The surface we are looking at belongs to RelE, an addiction module toxin from Actinomycetota. Our binder, a nanobody, covers a patch of strands and the loops and helices beside them, where nonpolar side chains lie among charged ones. Every structure and outcome here comes from computation, and none from experiment.

Here is the target: MSGHFVVGFLNRDVEKEYQKLDGSQRRLVRIAVAKLKTRADEIGTPLHGELAGCKKIKWRNAGLRMVFGIREDGTVEIAEIVAIGRRDRSEVYKTAAERLSKRPAMVEYDGALR

And here is the starting nanobody: QVQLQESGGGLVQPGGSLRLSCAASGGTYYYSRMSWVRQAPGEGREWVSSITWFSGSTFYADSVKGRFTIARDNVKNTLYLLMDSLKSDDTAVYYCAKSDSGRRRAPYQHWGQGTQVTVSS

Predicted starting complex, target first:
Amino acid sequence: MSGHFVVGFLNRDVEKEYQKLDGSQRRLVRIAVAKLKTRADEIGTPLHGELAGCKKIKWRNAGLRMVFGIREDGTVEIAEIVAIGRRDRSEVYKTAAERLSKRPAMVEYDGALR
Amino acid sequence: QVQLQESGGGLVQPGGSLRLSCAASGGTYYYSRMSWVRQAPGEGREWVSSITWFSGSTFYADSVKGRFTIARDNVKNTLYLLMDSLKSDDTAVYYCAKSDSGRRRAPYQHWGQGTQVTVSS
């Protein structure tokens, strides 16, 4: 469907970052995931430099940042979460860049765990 | 920041071959669609070929199918266009372009400066 995205984690490490969040932080991520499912192309702030091609969502009051990218796989568009970090924004961006250099396998969000 | 630099253009006779290269640096290419786009004098830009970096899927304009091959080298971060059976209609400046999204209709955010291909007898 036009304007629909499958949302997934880049790899198991991102999934672990999500699972280690507290309940209120996980709720923020789940709300963002719901938006990504229909509006990934419209939301988020583009990143630059080594992460040109990715976007971020930040929750300043929660000290939380999420990096994602958009790709196609056949006719399916995928919004792919690359990193989730709490306070040190430079750490989350370094982690994202490192992961993307390794060409990882995706782990789907919403229970499509492998 | 993303930098794209084309090379490999030149003067060639009809029926000849060329290989274009696009050296890419900066940014992430995992989510990228990389493309060759050409522009003949006095004309608009014409899409030639694309590759989805993640999957390696390739796409071609009808005017070049069977004659051109797009390829990538993930280690060197280099995009190639292998052009065979060149015709005078292929004369153009060839640009390398990167979209920060793998979406088919996403705009290209990054462009090289181009390399001239001239096909004449």

Numbering runs sequentially along each chain, not by an antibody scheme. Each round makes one or more swaps in the parent sequence, meaning the best design so far, and is compared with it.

We begin with Y31F+F54G, and with these in place the binder is predicted to bind better. In CDR1, Y31 sits against the target's C54, G69, I70, R71, E80, V82 and L100. Phenylalanine keeps all those neighbours and gives up a hydrogen bond to E80, so this largely nonpolar pocket may not need the hydroxyl. In CDR2, glycine loses F54's contacts with the target's R71 and R103. The pose shifts, and the binder's S55 gains a hydrogen bond to the backbone of target E72. We cannot divide the credit, and both swaps go forward.

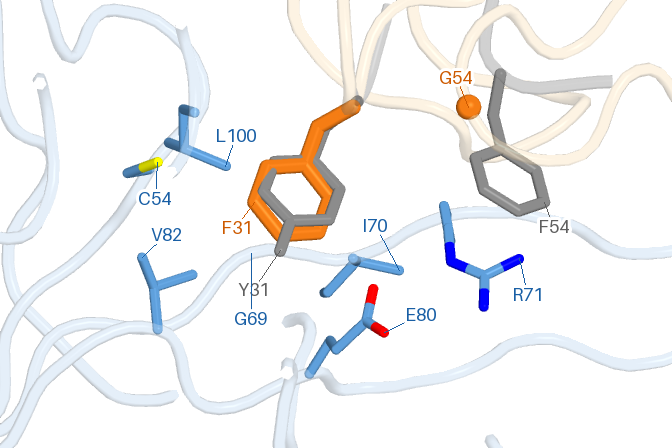
Y31F+F54G near target C54, I70, E80 and V82, with old side chains gray, new ones orange and target residues blue. The close-ups each come from a single predicted structure, whose polar contacts are dashed; only those that persist from model to model count as bonds in the text.

Round two is S57R, in CDR2, and it is neutral for predicted affinity. Serine hydrogen-bonds to the target's D73 and the backbone of G74, whereas arginine simply rests against G74. As the pose moves, the binder's S55 loses its contacts and its framework A71 meets target L113. Gains may offset losses, and we keep the parent sequence.

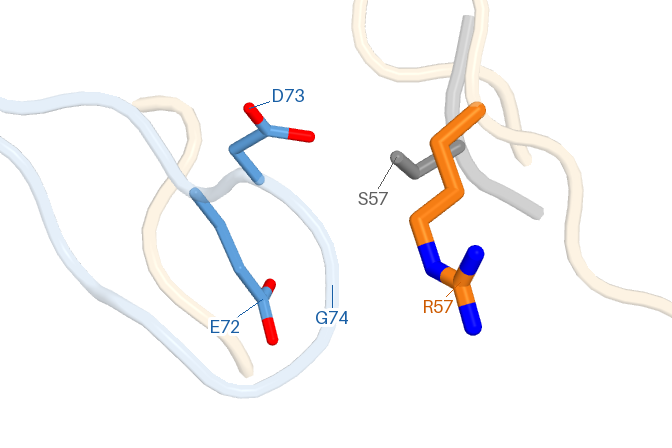
S57R beside target E72, D73 and G74.

With R103S+R104P, in CDR3, the binder is expected to grip about the same. Its R103 forms salt bridges with target D41 and E77, and its R104 forms one with E72. Afterwards, serine hydrogen-bonds to E77 and proline only grazes the surface. But the pose shifts and the binder's R33 pairs with E72, which may compensate. Neither swap is kept.

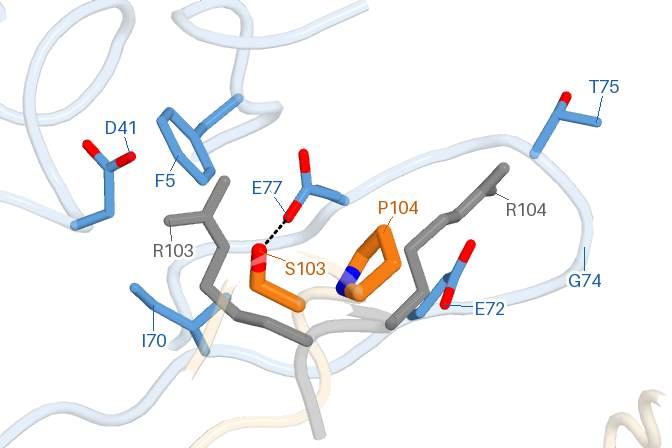
R103S+R104P with target D41, I70, E72 and E77.

Here's the takeaway for T52N: predicted binding holds steady. Threonine and asparagine at this CDR2 position both hydrogen-bond to the backbone of target E72, so either polar side chain seems able to do the job. Threonine stays.

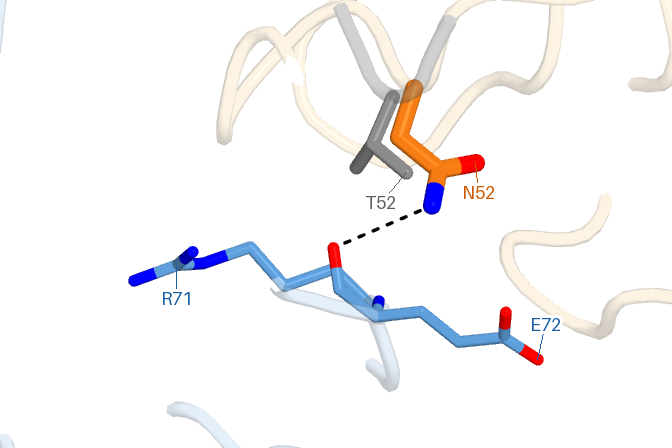
T52N next to target R71 and E72.

With F31V+R104Y in place, the binder is predicted to bind far worse. It cannot be placed reliably on the target, so we have only the old contacts to reason from. Valine is probably too small to fill the pocket around F31, and tyrosine cannot replace R104's salt bridge to target E72. Either loss could be responsible, and we take neither swap.

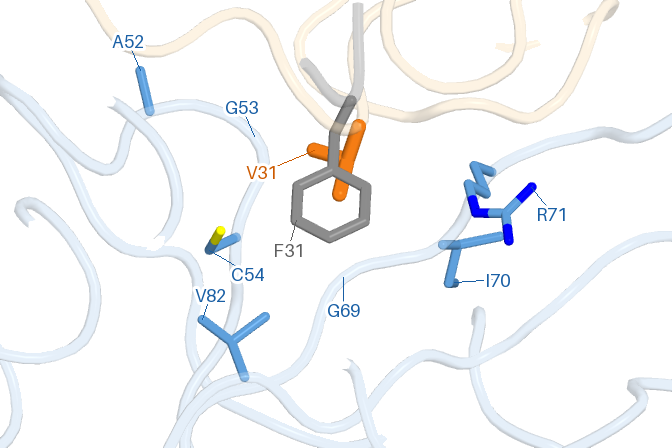
F31V among target C54, G69, I70, R71 and V82.

The S101L+G102F pair greatly reduces predicted affinity. In the parent's CDR3, S101 has no lasting target contact, and G102 just brushes the target's I70, R71 and E72. The variant yields no trustworthy complex. Perhaps bulky side chains lack room here, or the loop needs glycine's flexibility. The parent sequence stands.

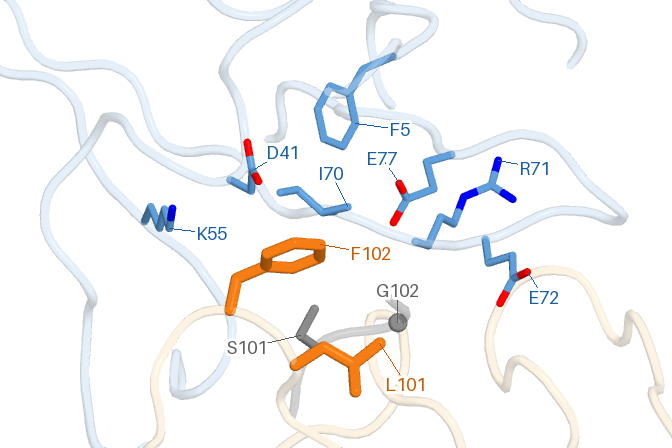
S101L+G102F laid onto the earlier design's pose, near target D41, I70, R71 and E72.

With F59Y, the modelled binder grips the target better. In CDR2, F59 lies against target E72 and G74. Tyrosine adds a hydroxyl and makes a hydrogen bond to the backbone of G74, while the binder's R33 gains a salt bridge with E72. An accessible backbone group plausibly rewards a ring with a polar tip. Y59 joins the parent sequence.

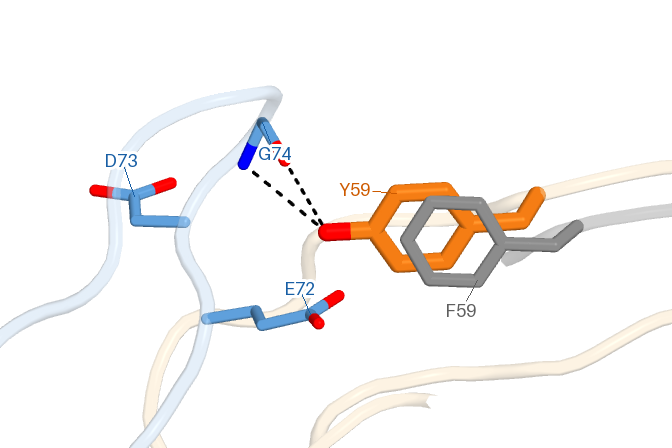
F59Y beside target E72, D73 and G74.

For D100S+R105K, the takeaway is that predicted binding deteriorates. Both sit in CDR3. The binder's D100 leans on target A52, while serine only skims G53. At binder position 105, neither arginine nor lysine holds a steady contact. These small differences do not clearly explain the result, and the pair is dropped.

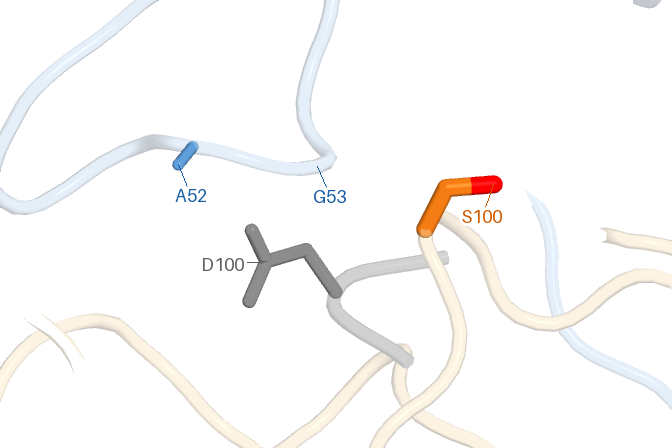
D100S near target A52 and G53.

Put Y30R+D100Y in place, and the binder is expected to bind far worse. Its Y30, in CDR1, nestles against target L10, R71, E80 and L100 and hydrogen-bonds to E80. Arginine would remove that ring and bring positive charge near R71, while tyrosine at binder position 100 might crowd target A52. With no dependable structure for the variant, both ideas remain guesses. We stay with the parent sequence.

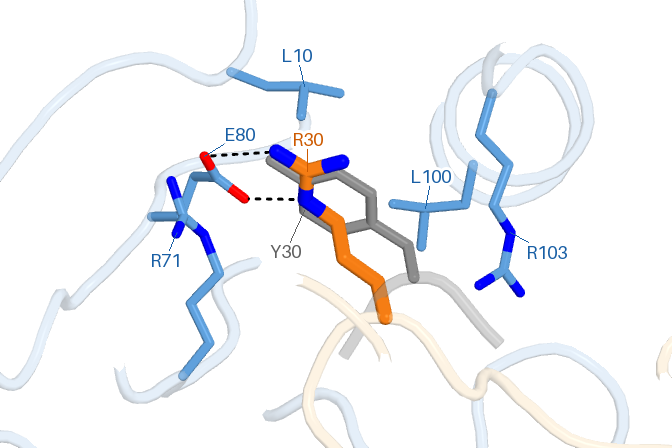
Y30R with target L10, R71, E80 and L100.

The R104V swap reduces computed affinity. The binder's R104 lies along target E72 and hydrogen-bonds to it through its own backbone, whereas valine hardly reaches E72. A short, branched, nonpolar side chain seems a poor match for this acidic spot, so arginine stays.

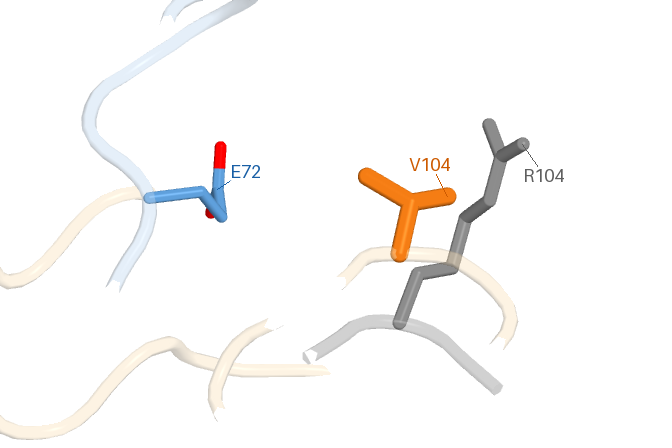
R104V beside target E72.

With F31Y+D100H, the predicted grip is far worse. No convincing arrangement emerges to show what becomes of F31's pocket contacts or D100's contact with target A52. Tyrosine did fit that pocket in the starting design, which casts some suspicion on histidine, but this round cannot separate them. Both are set aside.

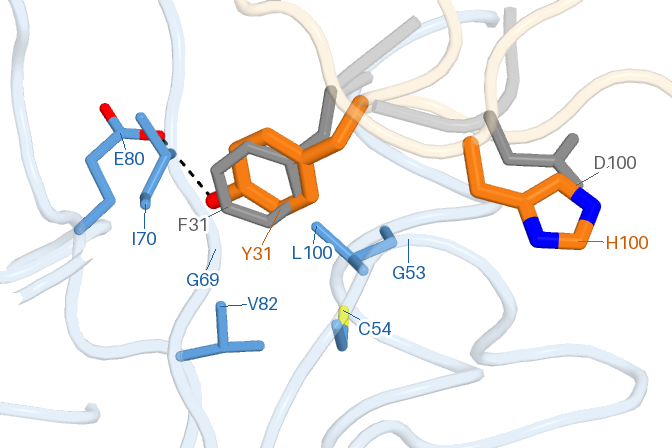
F31Y+D100H among target G53, C54, I70, E80 and V82.

Here's the takeaway for S55N+R103D: predicted binding improves greatly. In CDR2, asparagine keeps serine's hydrogen bond to the backbone of target E72 and adds one to D73. In CDR3, aspartate still touches target I70, but it gives up salt bridges to D41 and E77 and puts a negative charge near E77. That looks costly, yet the binder's neighbouring R104 now forms a salt bridge with E77. The gain may come from the added hydrogen bond, the rearranged charge pairs, or both. We carry both swaps forward.

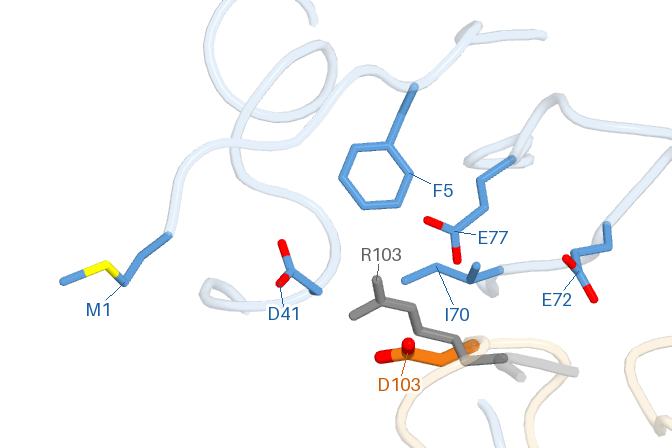
R103D with target D41, I70, E72 and E77.

With F31Y+R104P in place, the binder is modelled as binding far worse. Tyrosine occupies much the same pocket and hydrogen-bonds to target E80, while the binder's Y30 loses its hold on that residue. Proline still touches target E72 and E77, but R104's salt bridges and hydrogen bonds are gone. Proline was tolerated alongside R103S earlier, so it may cost more now that R104 also engages E77, though tyrosine could contribute too. We keep neither.

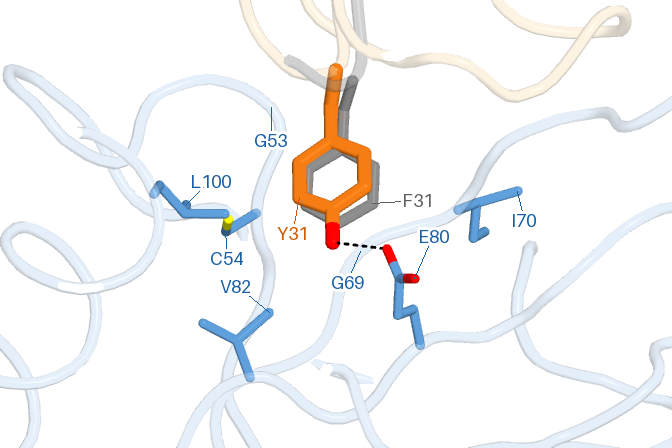
F31Y among target C54, I70, E80, V82 and L100.

The S101L swap sharply reduces predicted affinity. In the current parent, this CDR3 serine sits against target G53, and with leucine the binder finds no reliable placement. Crowding is a reasonable inference, and it fits the earlier S101L+G102F result too. Serine stays.

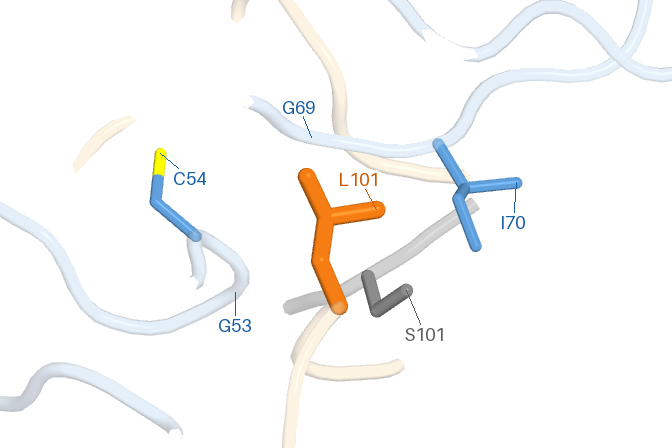
S101L laid onto the earlier design's pose, near target G53, C54, G69 and I70.

With N55E, the binder is expected to grip worse. Asparagine's hydrogen bonds to target D73 and the E72 backbone disappear. Glutamate gains a salt bridge with target R71, but it also brings its charge close to D73. The new pairing apparently does not cover those costs, and we retain N55.

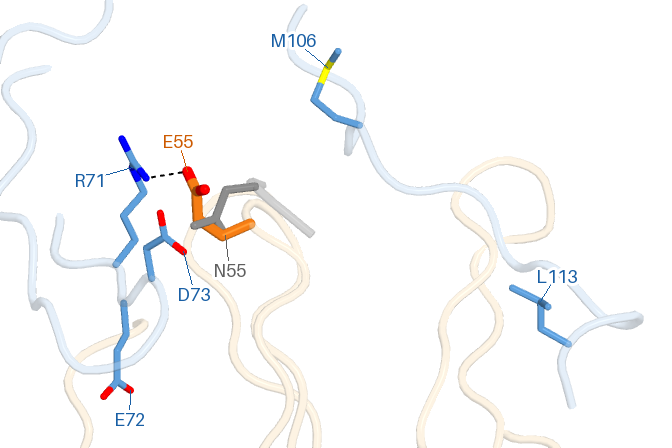
N55E beside target R71, E72 and D73.

The takeaway for R104D is that predicted binding deteriorates severely. The parent's arginine forms salt bridges with target E72 and E77 and hydrogen-bonds to the backbone of T75. Aspartate would face both glutamates with a like charge, so repulsion is a likely cause, although there is no credible complex to inspect. The parent sequence is unchanged.

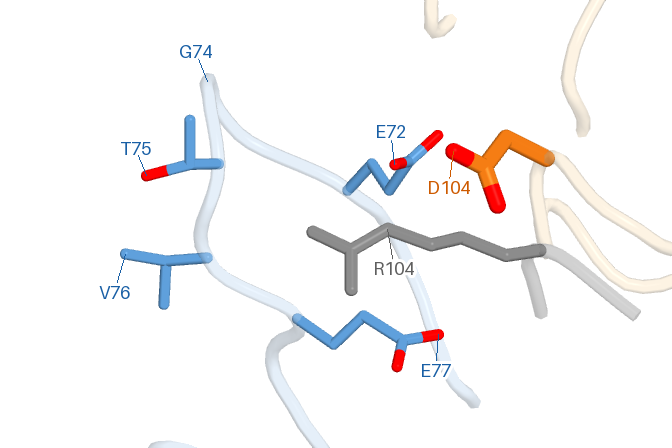
R104D laid onto the earlier design's pose, near target E72, T75 and E77.

The best design overall therefore carries Y31F+F54G+S55N+F59Y+R103D. It is predicted to bind far better than the start, and its interface is modelled with confidence.

Here is its sequence: QVQLQESGGGLVQPGGSLRLSCAASGGTYYFSRMSWVRQAPGEGREWVSSITWGNGSTYYADSVKGRFTIARDNVKNTLYLLMDSLKSDDTAVYYCAKSDSGDRRAPYQHWGQGTQVTVSS

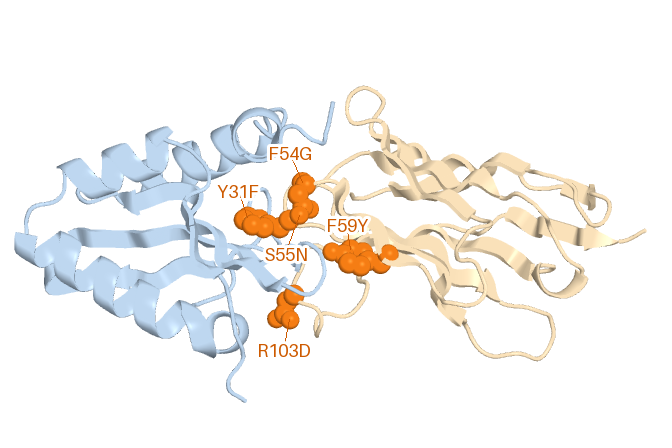
The whole final complex, with the target pale blue, the binder pale orange and side chains that differ from the start as orange spheres.

So what does this target want from a binder? In CDR1, the predictions favor aromatic rings: Y30 against target L10, R71, E80 and L100, and F31 in the pocket lined by C54, I70 and V82. Neither position was changed alone, so those preferences are tentative. In CDR2, they favor neutral hydrogen-bonding side chains, with T52, N55, S57 and Y59 following the target from E72 to G74. Asparagine serves about as well at 52, and arginine is tolerated at 57.

In CDR3, they favor a small residue at 101, next to G102 and its backbone hydrogen bond with target I70, and arginine at 104 to span target E72 and E77. The binder's R105 also pairs with target D41 and E77 in the final model, yet binder position 103 does not need a positive charge. The changes to avoid, on these predictions, are leucine's bulk at 101, glutamate at 55, and valine or especially aspartate at 104.